# Tuning a Minibinder Against a DsbA Family Protein

Our target is a DsbA family protein from Actinomycetes, a member of a family known for helping other proteins form disulfide bonds. The site is a mostly helical surface with an adjoining loop, where hydrophobic side chains lie among charged ones.

Here is the target sequence, which may be one domain of the protein: MSETNTAPVVLDVWCELQCPDCRTALDDLRALRARYGDRLELRLRHFPLEKHKHSYAAAQAAEEAAEQGQGWPYAEAVLARAEELGARGEALLTEVAGELGLDAEEVDIALVDGRHMLIVDADQAEGKAIGVTGTPTYAIGGELLDGSKNQDGLRERIEEIADRLLAEG

And here is our starting design, an 80-residue minibinder: NLDRARRKLRFMALWLQFKDPKFDPDAFEAAIDGAESTEEALEVLRAMVEAVGEDREGADFSGPISFDDMIEQTVEVIRQ

In silico complex, binder last:
Amino acid sequence: MSETNTAPVVLDVWCELQCPDCRTALDDLRALRARYGDRLELRLRHFPLEKHKHSYAAAQAAEEAAEQGQGWPYAEAVLARAEELGARGEALLTEVAGELGLDAEEVDIALVDGRHMLIVDADQAEGKAIGVTGTPTYAIGGELLDGSKNQDGLRERIEEIADRLLAEG
Amino acid sequence: NLDRARRKLRFMALWLQFKDPKFDPDAFEAAIDGAESTEEALEVLRAMVEAVGEDREGADFSGPISFDDMIEQTVEVIRQ
């Protein structure tokens, strides 16, 4: 009997790129990638916050970067400079695109014409529908884990769920 | 740059249509295309905002960016 090839465990991360707590979470996301490799698929789910003036633009820029093949590298680079994003807005978004070798002019055009609006809006709506109220919030194995106030122990809980799902599949 | 302003006005029109089913972006197409200055582009924006009004029946402006913030961002692009 052939082993049915198992799909990777999916970790959805509702996040916005001006958020200091999402920036803090990057160490955990890197550790999770290192531990699981291709057995864990991290999905960036957009959750722009009205209180963060540039989070909607940053989400759209990250979708354009993803279309150019560098979604997570772009999102991580912007998060590392979240305070600069607050001060500089779209200028930072195109600068980061250029530093990563992306087509930065196309990123600027994407922000102006709003081509990724529906993807960003759909992610936020889905997050709200399942109970996301802040960022970062993780979904894995049917469990929602709210990291918006305290991230202690959340990576360990994610690992427990991921290990269980991988053993079962 | 007037080309960027016109692109942003088209995005604004589509965004308004998404939030308010009664909004007709085609009604503004000629005005957007015909704007030849920052002042004219801002007048088109004002006309679109007036056409929607706040608290329209059936409209839903909840979402990742507020109505006021979208207007402010559009003004910023037009004035660049």

Every structure and every change in binding we discuss is computed, with nothing measured.

At the outset, the binder's helix 1 offers Arg4 to target Asp108 in a salt bridge, while Lys8, Phe11 and Trp15 lie along the target from Val112 to Met117. Binder loop residues Pro64 and Ile65 meet target Tyr56, and helix 4 reaches target Lys53. Each trial alters the best design so far, which we call the working design, and is compared with it.

## Trial 1: D69E

We begin in helix 4 with D69E, a far poorer predicted binder. Binder Asp69 only grazes target Glu50, and with glutamate there the binder cannot be placed confidently. The longer side chain may bring like charges closer, though so light a contact hardly explains the size of the loss. We keep aspartate.

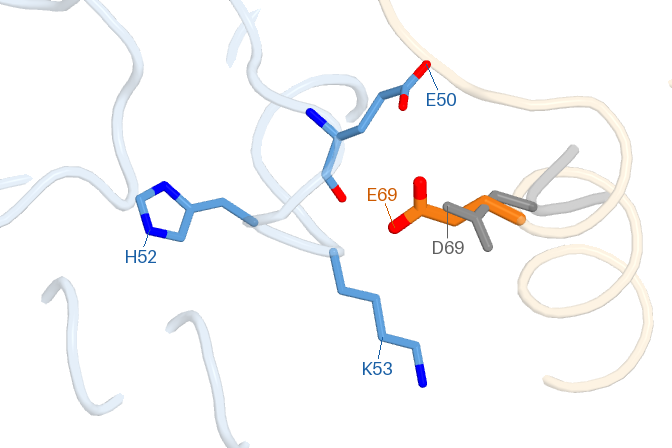
D69E is shown with the old side chain in gray, the new one in orange, and target Glu50, His52 and Lys53 in blue. Dashes in these pictures mark polar contacts in a single prediction; only those that persist from model to model count as bonds in the text.

## Trial 2: R7E and S66D

With R7E in helix 1 and S66D in the loop, predicted binding is greatly reduced. Binder Arg7 originally brushes target Ile109 and Val112, and binder Ser66 brushes target Glu50; the variant has no dependable placement. Extra negative charge may suit this acidic surface poorly, but we cannot separate the mutations. Neither is kept.

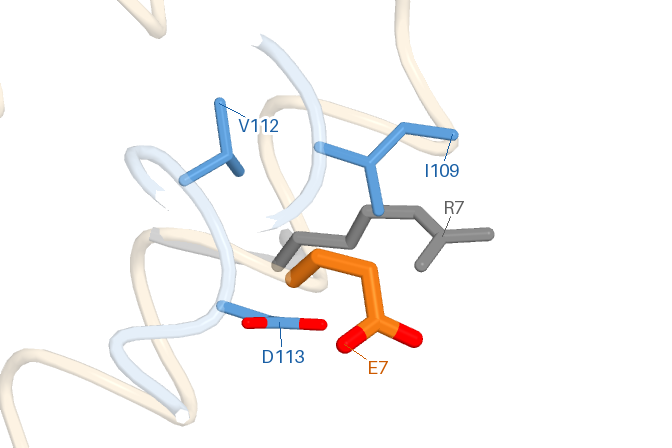
R7E appears beside target Ile109, Val112 and Asp113.

## Trial 3: P64F

The loop mutation P64F brings a large predicted gain. Proline rests against target Pro48, Tyr56, Asp121 and Gln124, and phenylalanine retains all but Pro48. Elsewhere, binder Trp15 meets target Tyr56 as binder Met70 leaves it, binder Phe18 reaches target Asp121, and the backbone of binder Gly63 hydrogen-bonds to target Glu50.

The aromatic ring may fill this surface better, and removing proline's backbone constraint may let the loop settle. This becomes the working design.

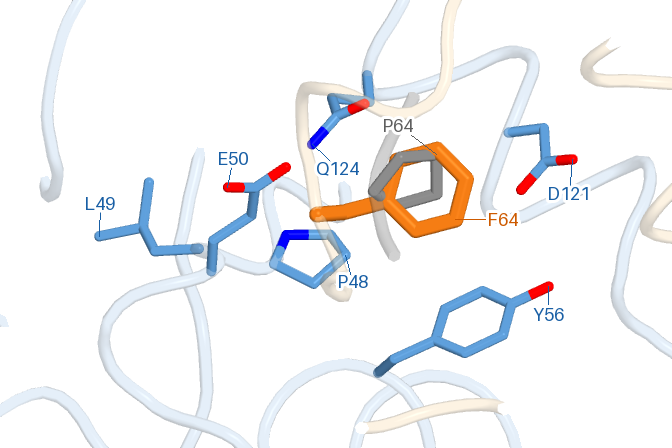
P64F is seen with target residues including Pro48, Tyr56, Asp121 and Gln124.

## Trial 4: F11Y

F11Y, in helix 1, gives a large predicted loss. Binder Phe11 lies against target Asp113, Gly114 and Met117, whereas tyrosine leaves the binding arrangement uncertain. Only a hydroxyl is added, so we might infer that there is little room for it, or no partner to repay its burial. Phenylalanine stays.

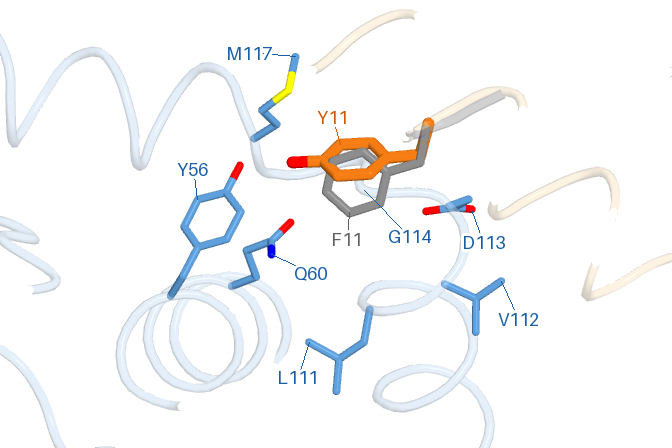
F11Y is overlaid on the earlier pose, near target Asp113, Gly114 and Met117.

## Trial 5: E72L

Back in helix 4, E72L is a much poorer predicted binder. Binder Glu72 forms a salt bridge with target Lys53, while leucine finds no lasting partner. Binder Phe18 picks up target Met117, but that apparently cannot make up for the missing charge pair. We retain glutamate.

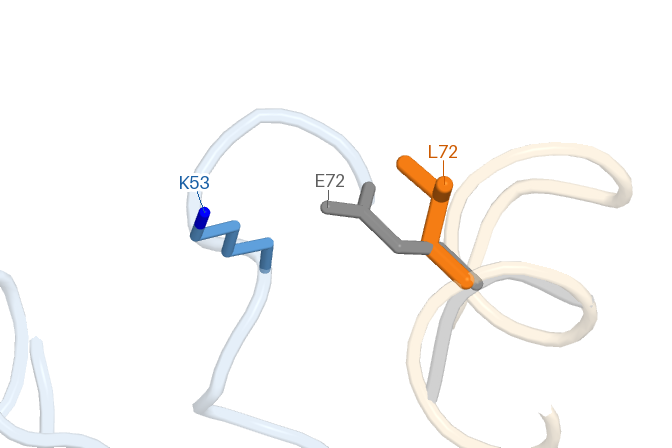
E72L is drawn with target Lys53.

## Trial 6: R7K

R7K leaves predicted binding essentially unchanged. Arginine skims target Ile109, Val112 and Asp113, and lysine skims only Val112. Both are flexible and positively charged, which may make them interchangeable in so loose a contact. The working design keeps arginine.

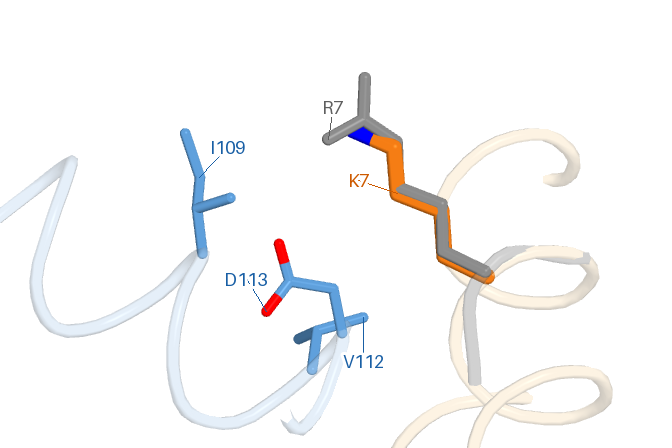
R7K is shown alongside target Ile109, Val112 and Asp113.

## Trial 7: F18G

Now F18G removes a whole side chain from helix 1, and predicted binding is about the same. The ring sits against target Leu118 and Asp121, while glycine makes no persistent contact. Notice that a residue can touch the target yet apparently contribute little overall. With no advantage to the swap, Phe18 remains.

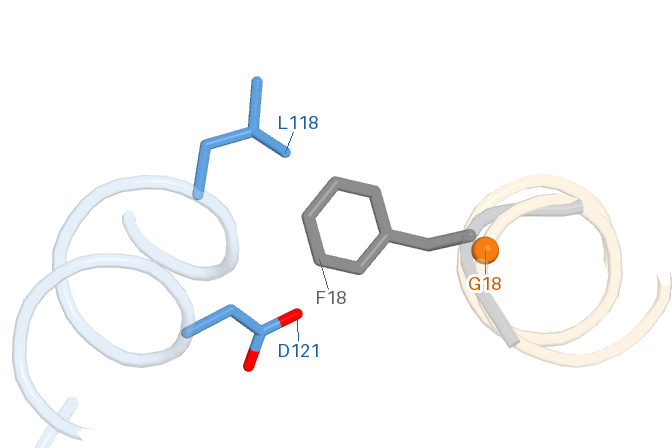
F18G appears with target Leu118 and Asp121.

## Trial 8: R4F

Near the start of helix 1, R4F sharply reduces predicted binding. Binder Arg4 pairs with target Asp108, and with phenylalanine no reliable complex emerges. An uncharged ring cannot replace that salt bridge, which plausibly secures this end of the helix. We discard the mutation.

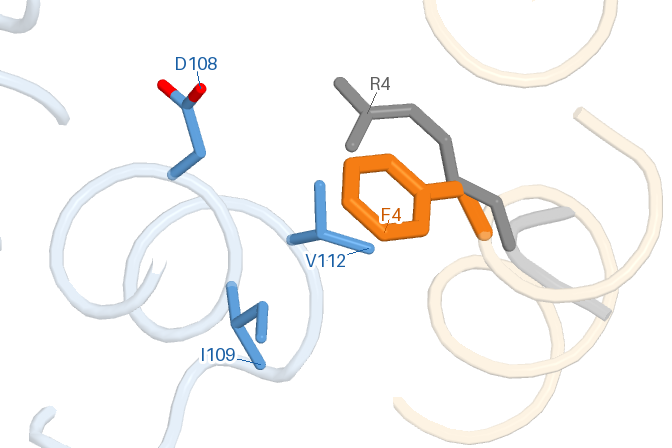
R4F is pictured with target Asp108, Ile109 and Val112.

## Trial 9: S66N

In the loop, S66N makes a poorer predicted binder. Serine and asparagine both make only glancing contact with target Glu50, so the contacts do not explain the difference. Perhaps serine better suits the loop's shape; in any case, it stays.

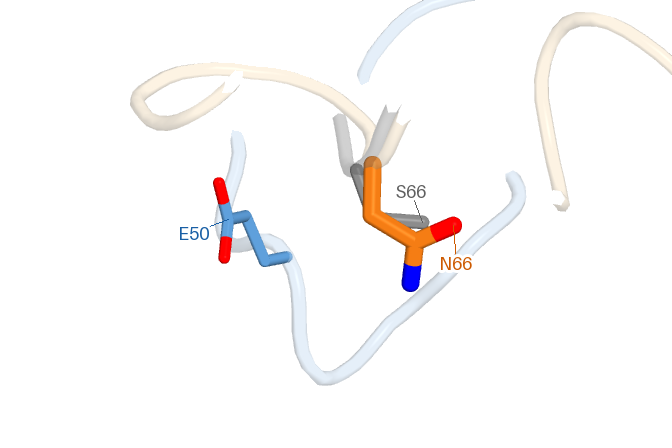
S66N is seen next to target Glu50.

## Trial 10: M70A

M70A, in helix 4, produces a large predicted loss. Binder Met70 has no consistent target contact in the working design, yet alanine leaves the binder's position in doubt. Direct contacts offer no explanation, although methionine might support the binder's own fold. We keep it.

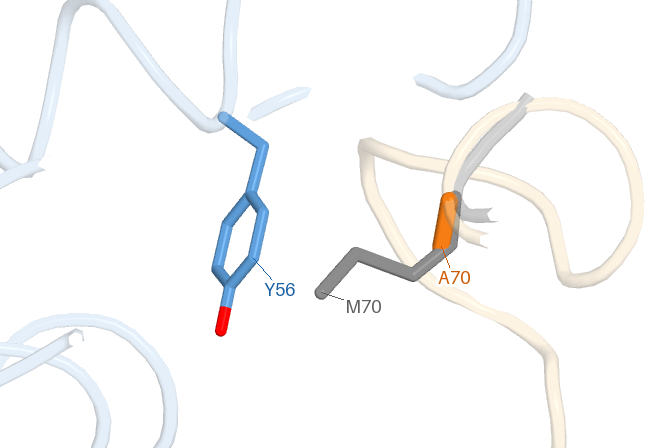
M70A is superimposed on the earlier pose, with target Tyr56.

## Trial 11: L14G

With L14G in helix 1, predicted binding is severely reduced. Binder Leu14 just reaches target Met117, and the glycine variant has no convincing placement. Glycine removes hydrophobic bulk and tends to loosen helices. Since position 18 tolerates it, the bulk at position 14 may be what matters. Leucine is retained.

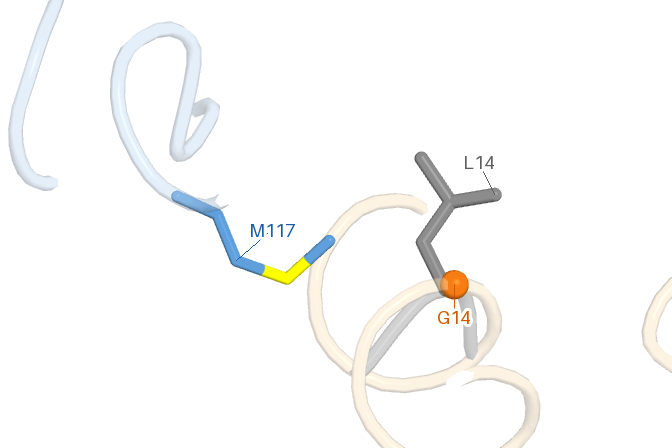
L14G is laid onto the earlier pose beside target Met117.

## Trial 12: D69S

We return to position 69 with D69S, a far poorer predicted binder. Binder Asp69 now rests against target Lys53, and with serine the complex becomes uncertain. Recall that glutamate also fared badly, in the starting design. Together these results suggest that both charge and length matter, and aspartate stays.

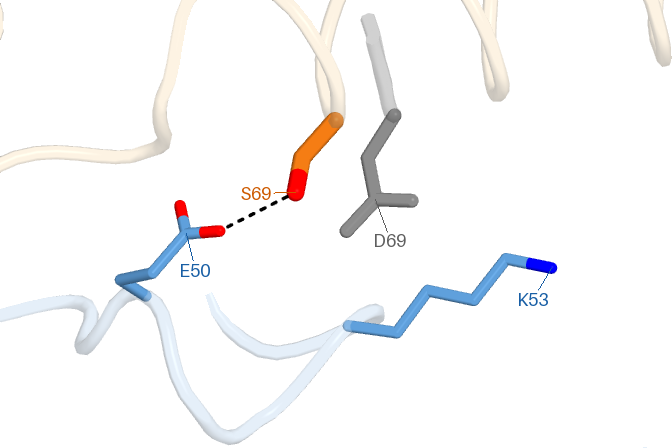
D69S is displayed with target Glu50 and Lys53.

## Trial 13: R7F

R7F leads to a large predicted loss. Arginine's light contacts with target Ile109, Val112 and Asp113 give way to a binder we cannot position reliably. Lysine was tolerated here, so a rigid, broad ring may fit poorly where a flexible chain can adapt. The working design stands.

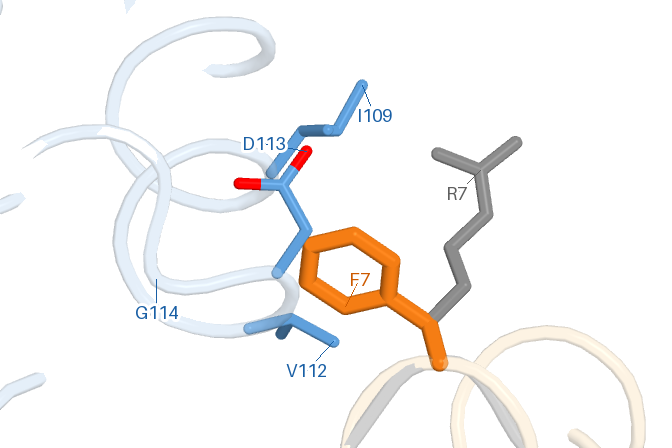
R7F is overlaid on the earlier pose with target Ile109, Val112, Asp113 and Gly114.

## Trial 14: K8R

One residue along, K8R improves predicted binding. Lysine and arginine both hydrogen-bond to the backbone of target Leu111 and lean on target Val112. The differences appear elsewhere: binder Arg7 gains a salt bridge to target Asp113, and binder Phe18 trades target Asp121 for Met117. Arginine's broader charged group may seat the helix more favorably. We carry K8R forward.

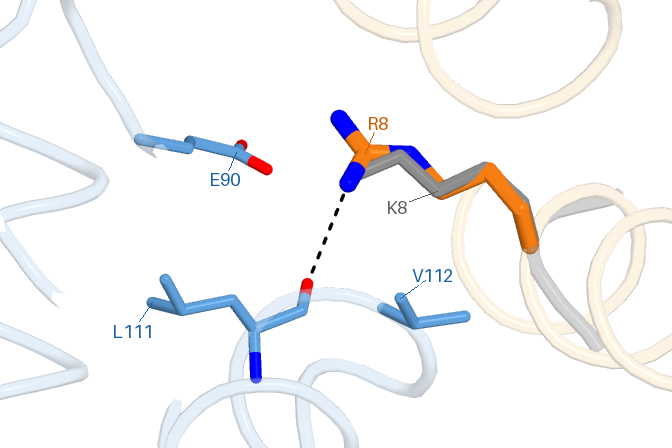
K8R is shown near target Glu90, Leu111 and Val112.

## Trial 15: R8F

At the same position, R8F is a much poorer predicted binder. Arginine engages the target's Leu111 backbone and Val112, while phenylalanine yields no trustworthy arrangement. Unlike lysine and arginine, its side chain has neither a charge nor a hydrogen-bond donor, which probably matters here. Arg8 remains.

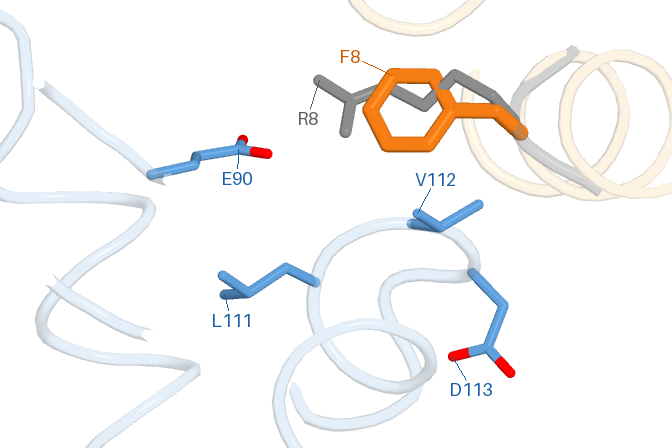
R8F is superimposed on the earlier pose with target Glu90, Leu111, Val112 and Asp113.

## Trial 16: R7M and K19R

Together, R7M and K19R in helix 1 give a predicted gain. Binder Met7 gives up arginine's salt bridge to target Asp113 and instead nestles against that residue and target Val112. Binder Arg19 preserves lysine's salt bridge to target Asp121 and adds a hydrogen bond to target Tyr56, with which binder Phe64 also renews contact.

Methionine's flexible, nonpolar chain may suit the valine, and arginine can engage several polar partners at once. Neither mutation is tested alone, so we credit the pair, and both enter the working design.

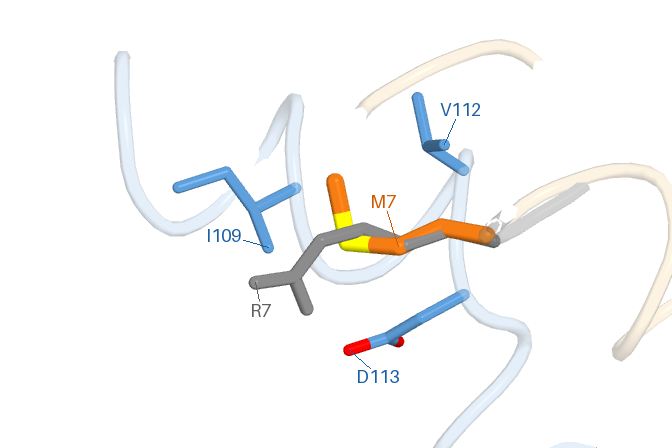
R7M is drawn beside target Ile109, Val112 and Asp113.

## Trial 17: F64Y and M70Y

When F64Y in the loop is combined with M70Y in helix 4, predicted binding is greatly reduced. Beforehand, binder Phe64 lies against target Tyr56, Asp121 and Gln124, and binder Met70 grazes the same tyrosine. Afterward, the binder's placement is unresolved. The added hydroxyl at 64 or the ring at 70 could crowd this region, but we cannot tell which. Neither is adopted.

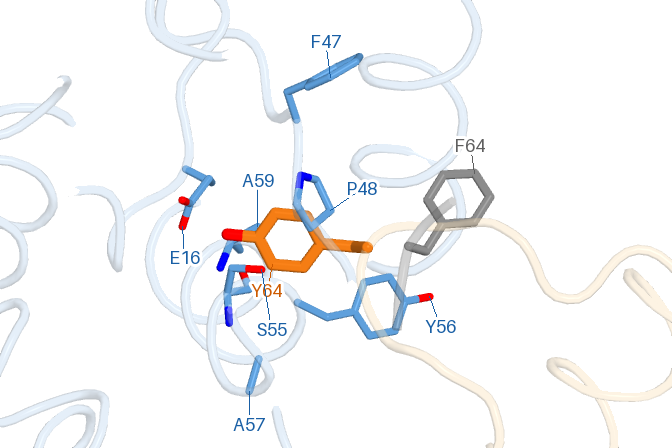
F64Y is laid onto the earlier pose among target residues including Phe47, Pro48 and Tyr56.

## What this target wants from a binder

The best design overall comes from trial 16. It carries R7M, K8R, K19R and P64F, and is a far better predicted binder than the start, with a confidently modelled interface.

Here is its sequence: NLDRARMRLRFMALWLQFRDPKFDPDAFEAAIDGAESTEEALEVLRAMVEAVGEDREGADFSGFISFDDMIEQTVEVIRQ

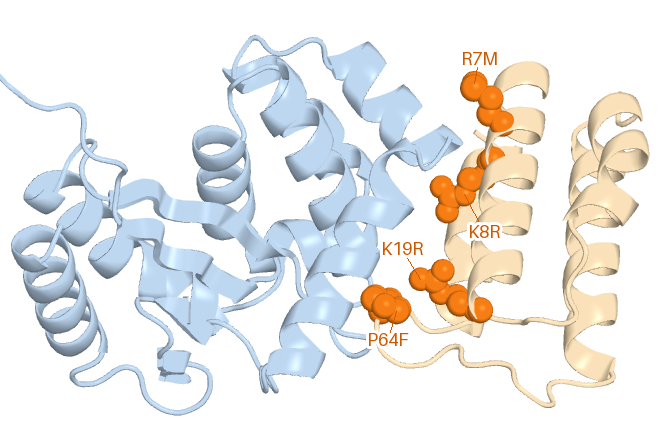
The whole final complex shows the target in pale blue and the binder in pale orange, with orange spheres for side chains that differ from the start.

So what do the predictions favor? Along binder helix 1, they favor a hydrophobic center flanked by positive charges. Phe11, Leu14 and Trp15 gather around target Met117, although Trp15 is never varied. On either side, binder Arg4 pairs with target Asp108, and binder Arg19 links target Asp121 and Tyr56. Position 8 does best with arginine, donating a hydrogen bond to the target's Leu111 backbone. Position 7 accepts flexible arginine, lysine or methionine, the last tested only with K19R, while the ring at 18 seems dispensable.

In the binder's loop, the predictions strongly favor phenylalanine over proline at 64, against target Tyr56, Asp121 and Gln124, and they prefer serine to asparagine at 66. In helix 4, they favor Asp69 and Glu72 beside target Lys53, with methionine at 70.

They argue against phenylalanine at 4, 7 or 8, tyrosine at 11, trimming the side chains at 14 or 70, and removing the acids at 69 or 72. Paired acids at 7 and 66 and paired tyrosines at 64 and 70 also fare poorly. Even conservative swaps deserve care here, since one extra hydroxyl at 11 or one extra methylene at 69 is enough for a large predicted loss.